A lone tryptophan sits on a helix near the N-terminus of an ArsR family transcriptional regulator from Methanosalsum. Together with a loop and neighboring helices, that helix forms the site a nanobody is modelled against here. All the structures and binding effects that follow are computed, and none has been measured.

The target sequence: MNDEENKSLKHEWIQKMKSEGKIDKNPTKDHESGLKTLQNPTRRKILQVLTKTPRTLDEIKKELVIDKMQAKFHLEMLEASLFIEQTTKDNNHYYILSPRGKGYIDNAKMGK

The starting nanobody: EVQLVESGGGLVQAGGSLRLSCVASGITRSTDLMAWYRQPPGNERDWVATIIGGTTTYADSVKGRFTVSRDNAKNTLYLQMNSLEPEDTATYYCWDFFLMIWGQGTLVTVSS

In silico complex, binder last:
């Protein structure tokens, strides 16, 4: 994906998040919560796993070797900071990287 | 790694103007949402202004006096500060939503 297409996708996603009330004009709380969210190595590993394919809750549990409550907690934190999103296919709930999550992975140079 | 560097601060008399710059390195990604903050001496960091794509928003205390702009070719965010008042004295920081980083800050001192 070239730079112009990337800018357009991020712009469109930002406008959608803004229209849904998920982006504050004052980003102070987002910055603080986002940094705390990314400090945890399990949450960073979840982001890495999601770079390859979408995953269900059960698949994340198995891949990370954690219990359901831990997995749900981490996923809720990542979603609240807009690093991941949910989608539904064939009555299954999947987690996917958001454009922000993809941007973090690319910038952090994780696993390159 | 991507870094943000603020510059353009200095000592200025009340009523004067300054233009601050924030330069981002590693610019292959869109920096669609950025903000300016300021931290007055001995106080917490306060939101000043946000740019989302081409839309700017401002804290009430700076509306009409401060203008945010961006030069994408130089990967630089600007804060034009006019009609400066002593209460504008602070260290000014820029912030990027996708990079999740702050700069080191640039000091602005407004004398009466």

Numbering runs sequentially along each chain, not by an antibody scheme. Each step makes one or more swaps in the reference, meaning the best design so far.

## Step 1: F97N

F97N is predicted to bind far worse than the starting design. In the binder's CDR3, F97 rests against target W13, I14, D30 and R100, and its backbone hydrogen-bonds to R100. With asparagine there, the nanobody cannot be placed reliably. A small polar amide is probably a poor substitute for a ring against tryptophan and isoleucine, and F97 stays.

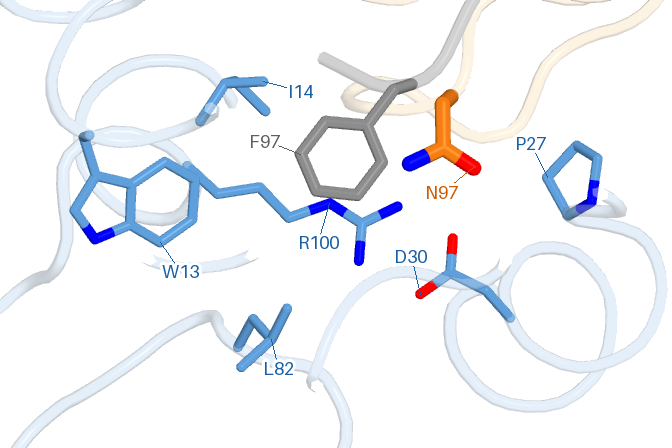
F97N laid onto the earlier pose, with the old side chain in gray, the new one in orange, and target residues including W13, I14 and R100 in blue. Dashes in these pictures mark polar contacts in a single prediction; the discussion ignores those that don't recur across predictions.

## Step 2: M100F

Predicted affinity rises with M100F. The methionine in CDR3 touches target G34, L35 and F83. Phenylalanine keeps those neighbors and also reaches H31, L38 and R100, so its broad, rigid ring seems to fill this largely hydrophobic patch more completely. This design becomes the reference.

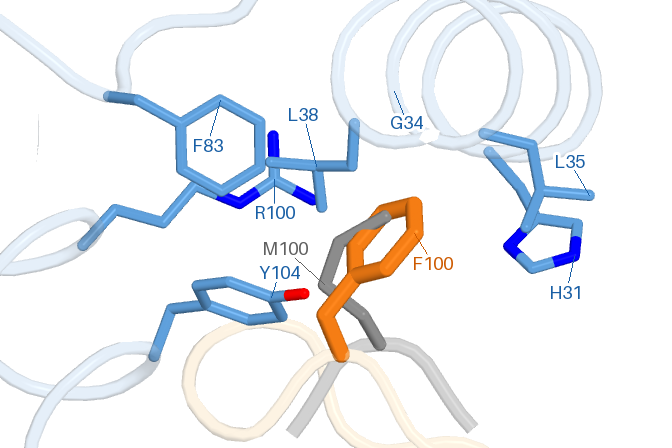
M100F among target H31, G34, L35, L38, F83 and R100.

## Step 3: T55E/F97D

The calculation strongly disfavors T55E/F97D. Binder T55, in CDR2, only grazes target K18, whereas F97 lies against W13, I14 and R100. The variant has no dependable pose. Burying a carboxylate where the ring sat is the likelier problem, though the swaps are not tested separately. Neither is kept.

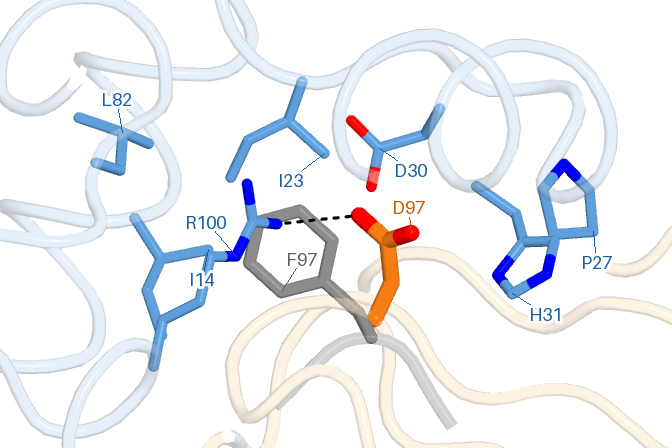
F97D with target I14, I23, D30 and R100.

## Step 4: T50K

T50K is far inferior by the score, so the threonine remains. This CDR2 residue hydrogen-bonds to the backbone of target K25, and with lysine in its place the binding geometry becomes uncertain. A long, positive side chain may be hard to fit so close to the target's loop, especially beside another lysine.

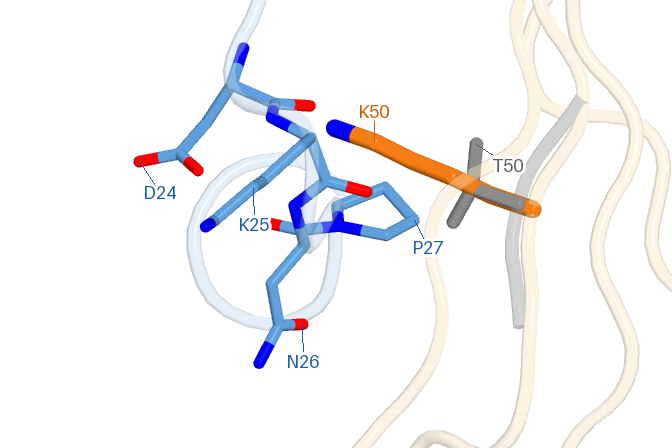
T50K laid onto the earlier pose, beside target D24, K25, N26 and P27.

## Step 5: T50V/W95D

Predicted affinity falls steeply with T50V/W95D. Valine touches target P27 but lacks the hydroxyl that bonded to the K25 backbone. In CDR3, aspartate preserves the tryptophan's contact and hydrogen bond with target H31 while giving up P27.

The binder's framework adjusts too: Y37 loses a hydrogen bond to target T28, while D46 and W47 gain bonds to it. Some packing on target K25 and N26 also disappears. The pair appears to disturb the fit along this loop, and both swaps are dropped.

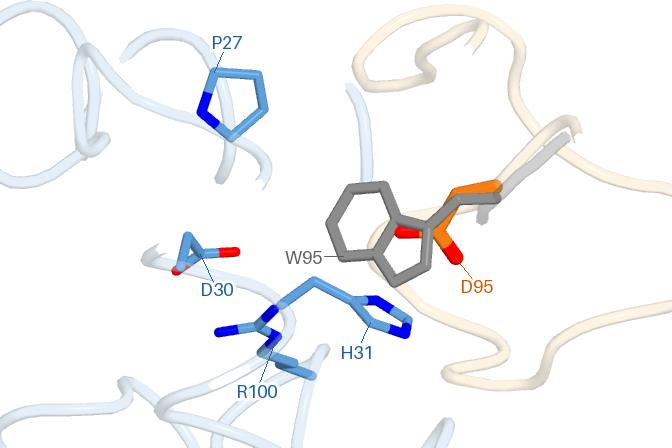
W95D with target P27, D30, H31 and R100.

## Step 6: T57D

T57D leaves predicted affinity about where it was. Either side chain at this CDR2 position leans on target K25, and the aspartate forms no salt bridge despite the opposite charges. Binder W95 also stops packing against target H31, at no evident net cost. The reference keeps T57.

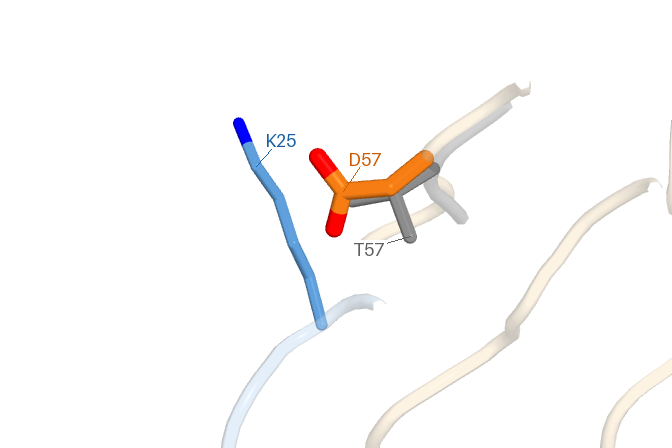
T57D next to target K25.

## Step 7: F97E

F97E is computed to be highly unfavorable and is discarded. The ring that met target W13, I14 and R100 is gone, and no trustworthy arrangement emerges. Glutamate could in principle pair with the arginine, but the result suggests that nonpolar surface matters more here than complementary charge.

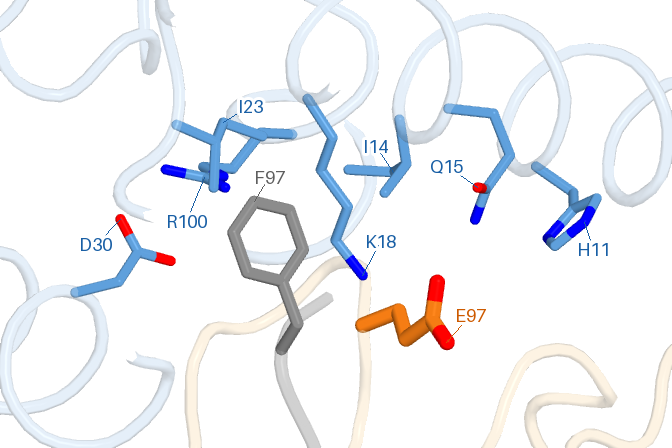
F97E with target H11, I14, K18, I23 and R100.

## Step 8: F97N

F97N, now in the design carrying F100, is again predicted to bind far worse. As before, removing the ring from target W13, I14 and R100 leaves the nanobody without a reliable placement. The extra packing at binder position 100 evidently cannot compensate, and the reference stands.

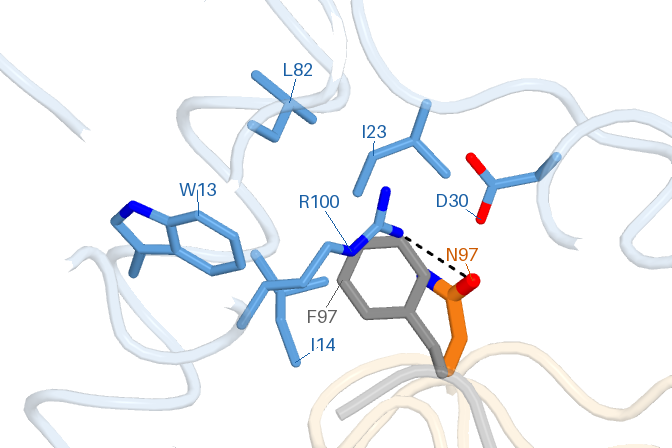
F97N with target W13, I14, I23 and R100.

## Step 9: S30D/F98I

By the score, S30D/F98I is much inferior to the reference. S30 in CDR1 just brushes target K7, while F98 in CDR3 nestles among K10, W13, I14, P99 and R100. The variant's pose is too uncertain to read contacts from. A smaller, branched isoleucine may fail to span those two target helices, but the aspartate could contribute as well. Neither swap goes forward.

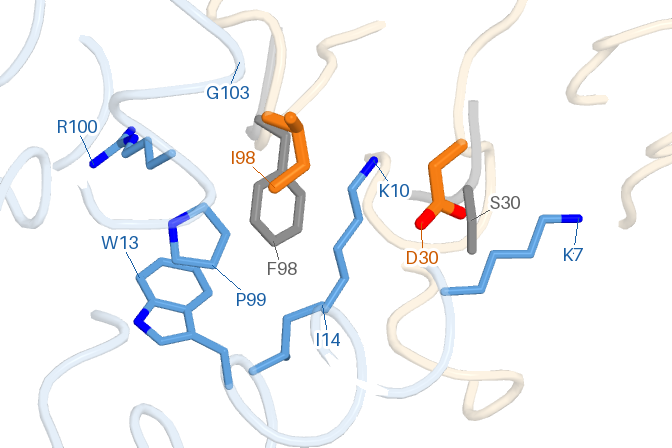
S30D/F98I with target K7, K10, W13, I14, P99 and R100.

## Step 10: D32E

The calculation favors D32E. Aspartate in CDR1 already touches target H11 and hydrogen-bonds to it. Glutamate does both and, being one methylene longer, also reaches I14. Nearby, binder R29 gains a salt bridge to target D3. The added reach plausibly lets CDR1 settle better along the helix, and E32 joins F100 in the reference.

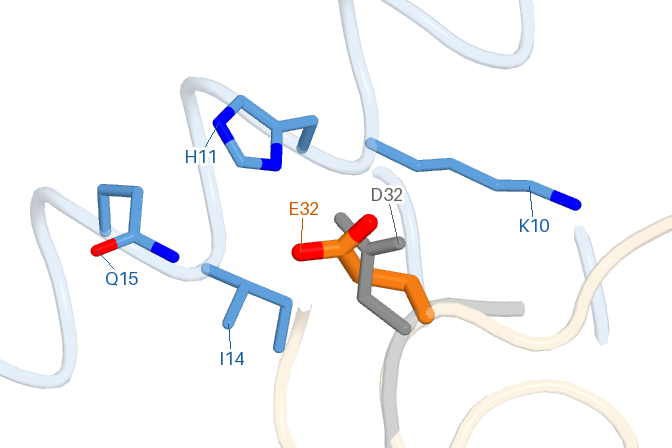
D32E beside target K10, H11, I14 and Q15.

## Step 11: I27W

I27W is computed to be roughly neutral. The CDR1 isoleucine hardly reaches M110, near the target's C-terminus, and tryptophan makes fuller contact with it. Added packing at the edge of a site, on a possibly mobile tail, need not be worth much. I27 is retained.

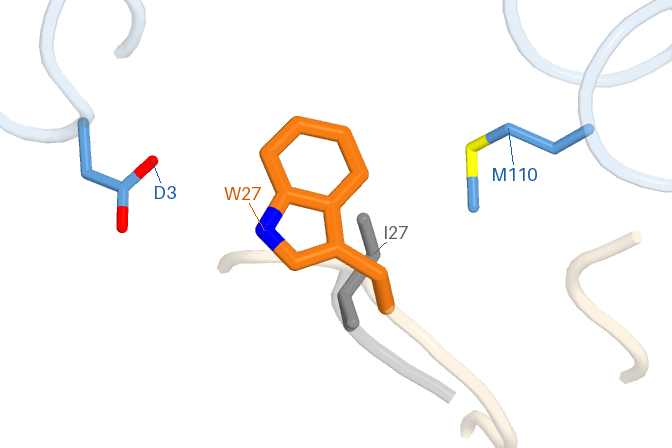
I27W with target D3 and M110.

## Step 12: I52G/F97Y

With I52G/F97Y, predicted affinity falls sharply. I52 in CDR2 lightly touches target I14, Q15 and I23, whereas glycine makes a backbone hydrogen bond to K18. Tyrosine at binder position 97 keeps W13, I23 and R100 and adds a hydrogen bond to R100, but loses I14 and D30.

Elsewhere, binder E32 lets go of target H11, and framework E44 comes close to the target's own E32, a like charge. The new hydrogen bonds apparently do not pay for this shifted fit. Either the flexible glycine or the added hydroxyl could be responsible, and both are left behind.

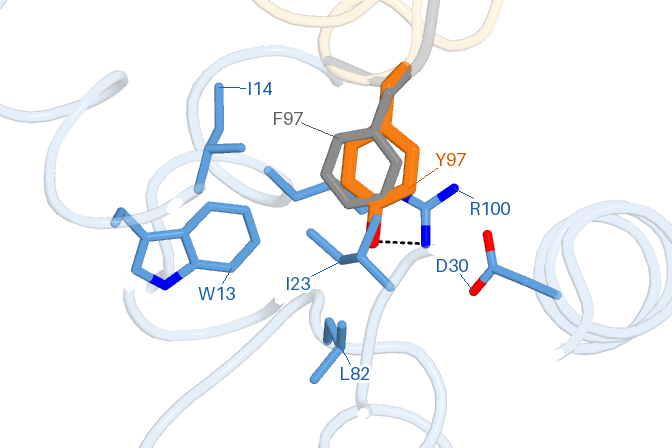
F97Y among target W13, I14, I23, D30 and R100.

## Step 13: E32D/F98Y

E32D/F98Y is strongly disfavored by the calculation. Returning to aspartate preserves the bond to target H11 but gives up I14, undoing the swap favored in step 10. Tyrosine keeps all of F98's packing partners and adds a hydrogen bond to the backbone of target K10.

The reversal probably explains some of the loss, but the contacts do not account for its size. One possibility is the cost of stripping water from the hydroxyl. The reference keeps E32 and F98.

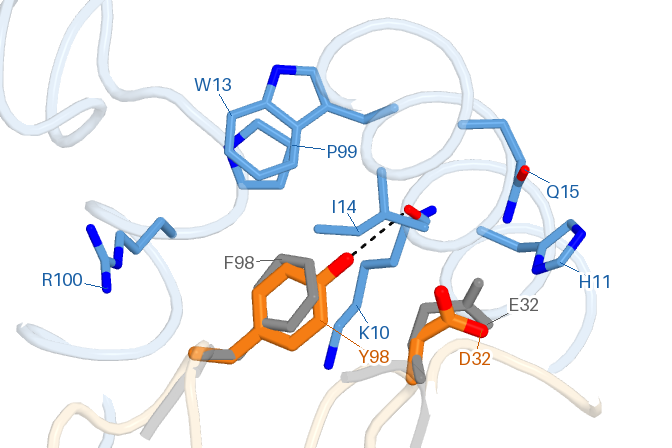
E32D/F98Y with target K10, H11, W13, I14, P99 and R100.

## Step 14: L33I/F100Y

L33I/F100Y is predicted to bind much worse and is set aside. In CDR1, isoleucine touches target I14 and I23 just as leucine does. Tyrosine in CDR3 gains hydrogen bonds to the target backbone at D30, H31, G34 and L35 but loses F83, and binder F97 slips off target I14. A hydroxyl may sit badly in this greasy patch, or isoleucine's different branching may displace its neighbors. The paired swaps leave that open.

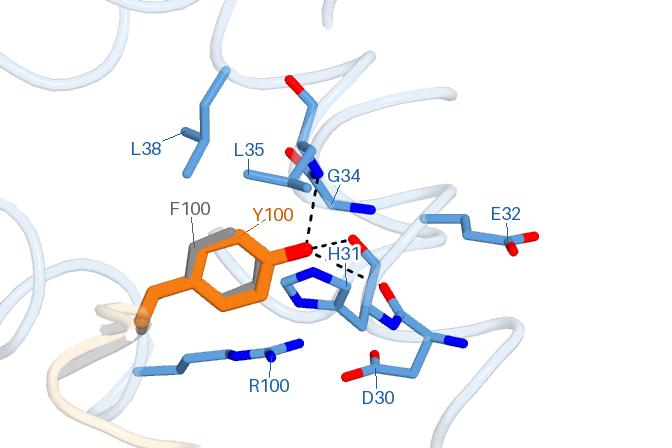
F100Y with target D30, H31, G34, L35, L38 and R100.

## Step 15: R29S/T57Y

R29S/T57Y is far superior by the score. Serine in CDR1 gives up the arginine's salt bridge to target D3 and only skims D3 and K7. In CDR2, tyrosine lies against target K25, as threonine did. The new contacts appear elsewhere: the backbone of binder T28 hydrogen-bonds to target K10, binder S30 meets K7, and binder I52 meets I23.

A smaller residue may let CDR1 approach the helix more closely, and an aromatic ring may cover more of the lysine's hydrocarbon stem. The gain cannot be assigned to either swap alone, and both enter the reference.

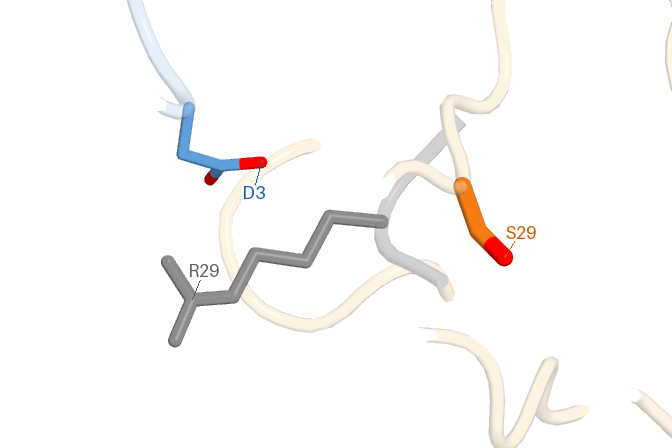
R29S near target D3.

## Step 16: L33N

L33N is computed to be very unfavorable. Leucine in CDR1 bridges target I14 and I23, while asparagine touches only I14. Binder E32 also loses its hydrogen bond to H11 and its contact with K10, and binder S30 leaves K7. New packing by binder I27 on M110 and I52 on I14 does not make up the difference. Leucine likely provides a hydrophobic anchor for the loop, and it stays.

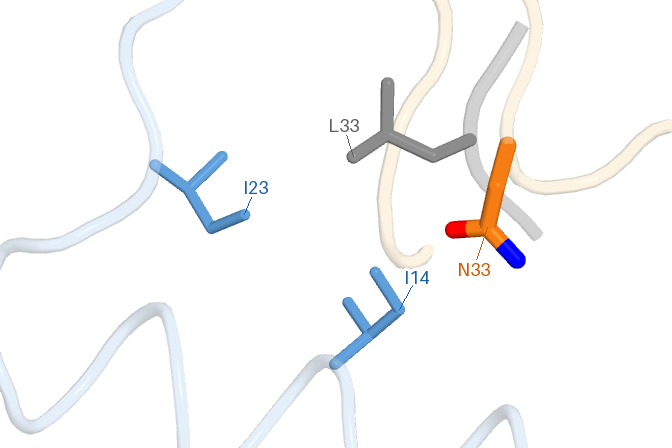
L33N with target I14 and I23.

## The resulting design

The best design is the one from step 15. It carries R29S/D32E/T57Y/M100F and is predicted to bind far better than the start, with a confidently modelled interface.

Its sequence: EVQLVESGGGLVQAGGSLRLSCVASGITSSTELMAWYRQPPGNERDWVATIIGGTTYYADSVKGRFTVSRDNAKNTLYLQMNSLEPEDTATYYCWDFFLFIWGQGTLVTVSS

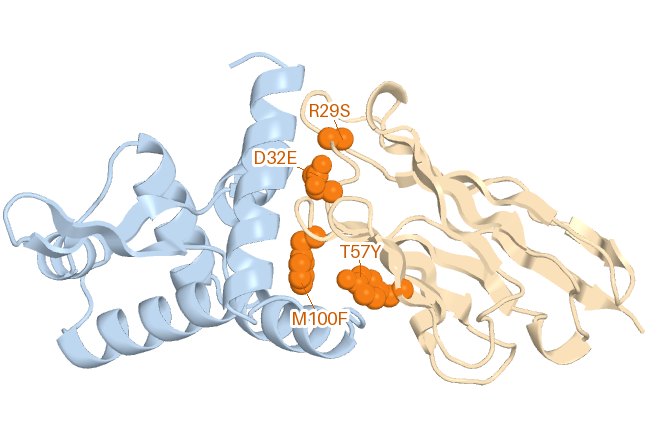
The final complex, with the target in pale blue, the binder in pale orange and the side chains that differ from the start as orange spheres.

## What this target wants

The predictions favor a core of phenylalanines in CDR3. Binder F97 and F98 cover target W13, I14 and R100, while F100 fills the patch around L35, L38 and F83. The evidence is firmest at position 97, where asparagine or glutamate alone is heavily disfavored, and at 100, where phenylalanine outperforms methionine. Every variant with tyrosine at one of these three positions fares much worse, although each carries a second swap.

Around that core, the calculation prefers hydrophobic L33 against target I14 and I23, and glutamate at binder position 32, long enough to reach both H11 and I14. Along the target's K25 to T28 stretch, the favored design keeps a small hydrogen-bonding T50 and aromatic Y37, W47 and W95. Small S29 and aromatic Y57 are favored as a pair.

The predictions argue against charged or small polar side chains in the hydrophobic core, and against lysine at binder position 50. They also give little reason to chase individual polar contacts: several variants gain hydrogen bonds and fall far behind, while the largest computed improvement gives up a salt bridge.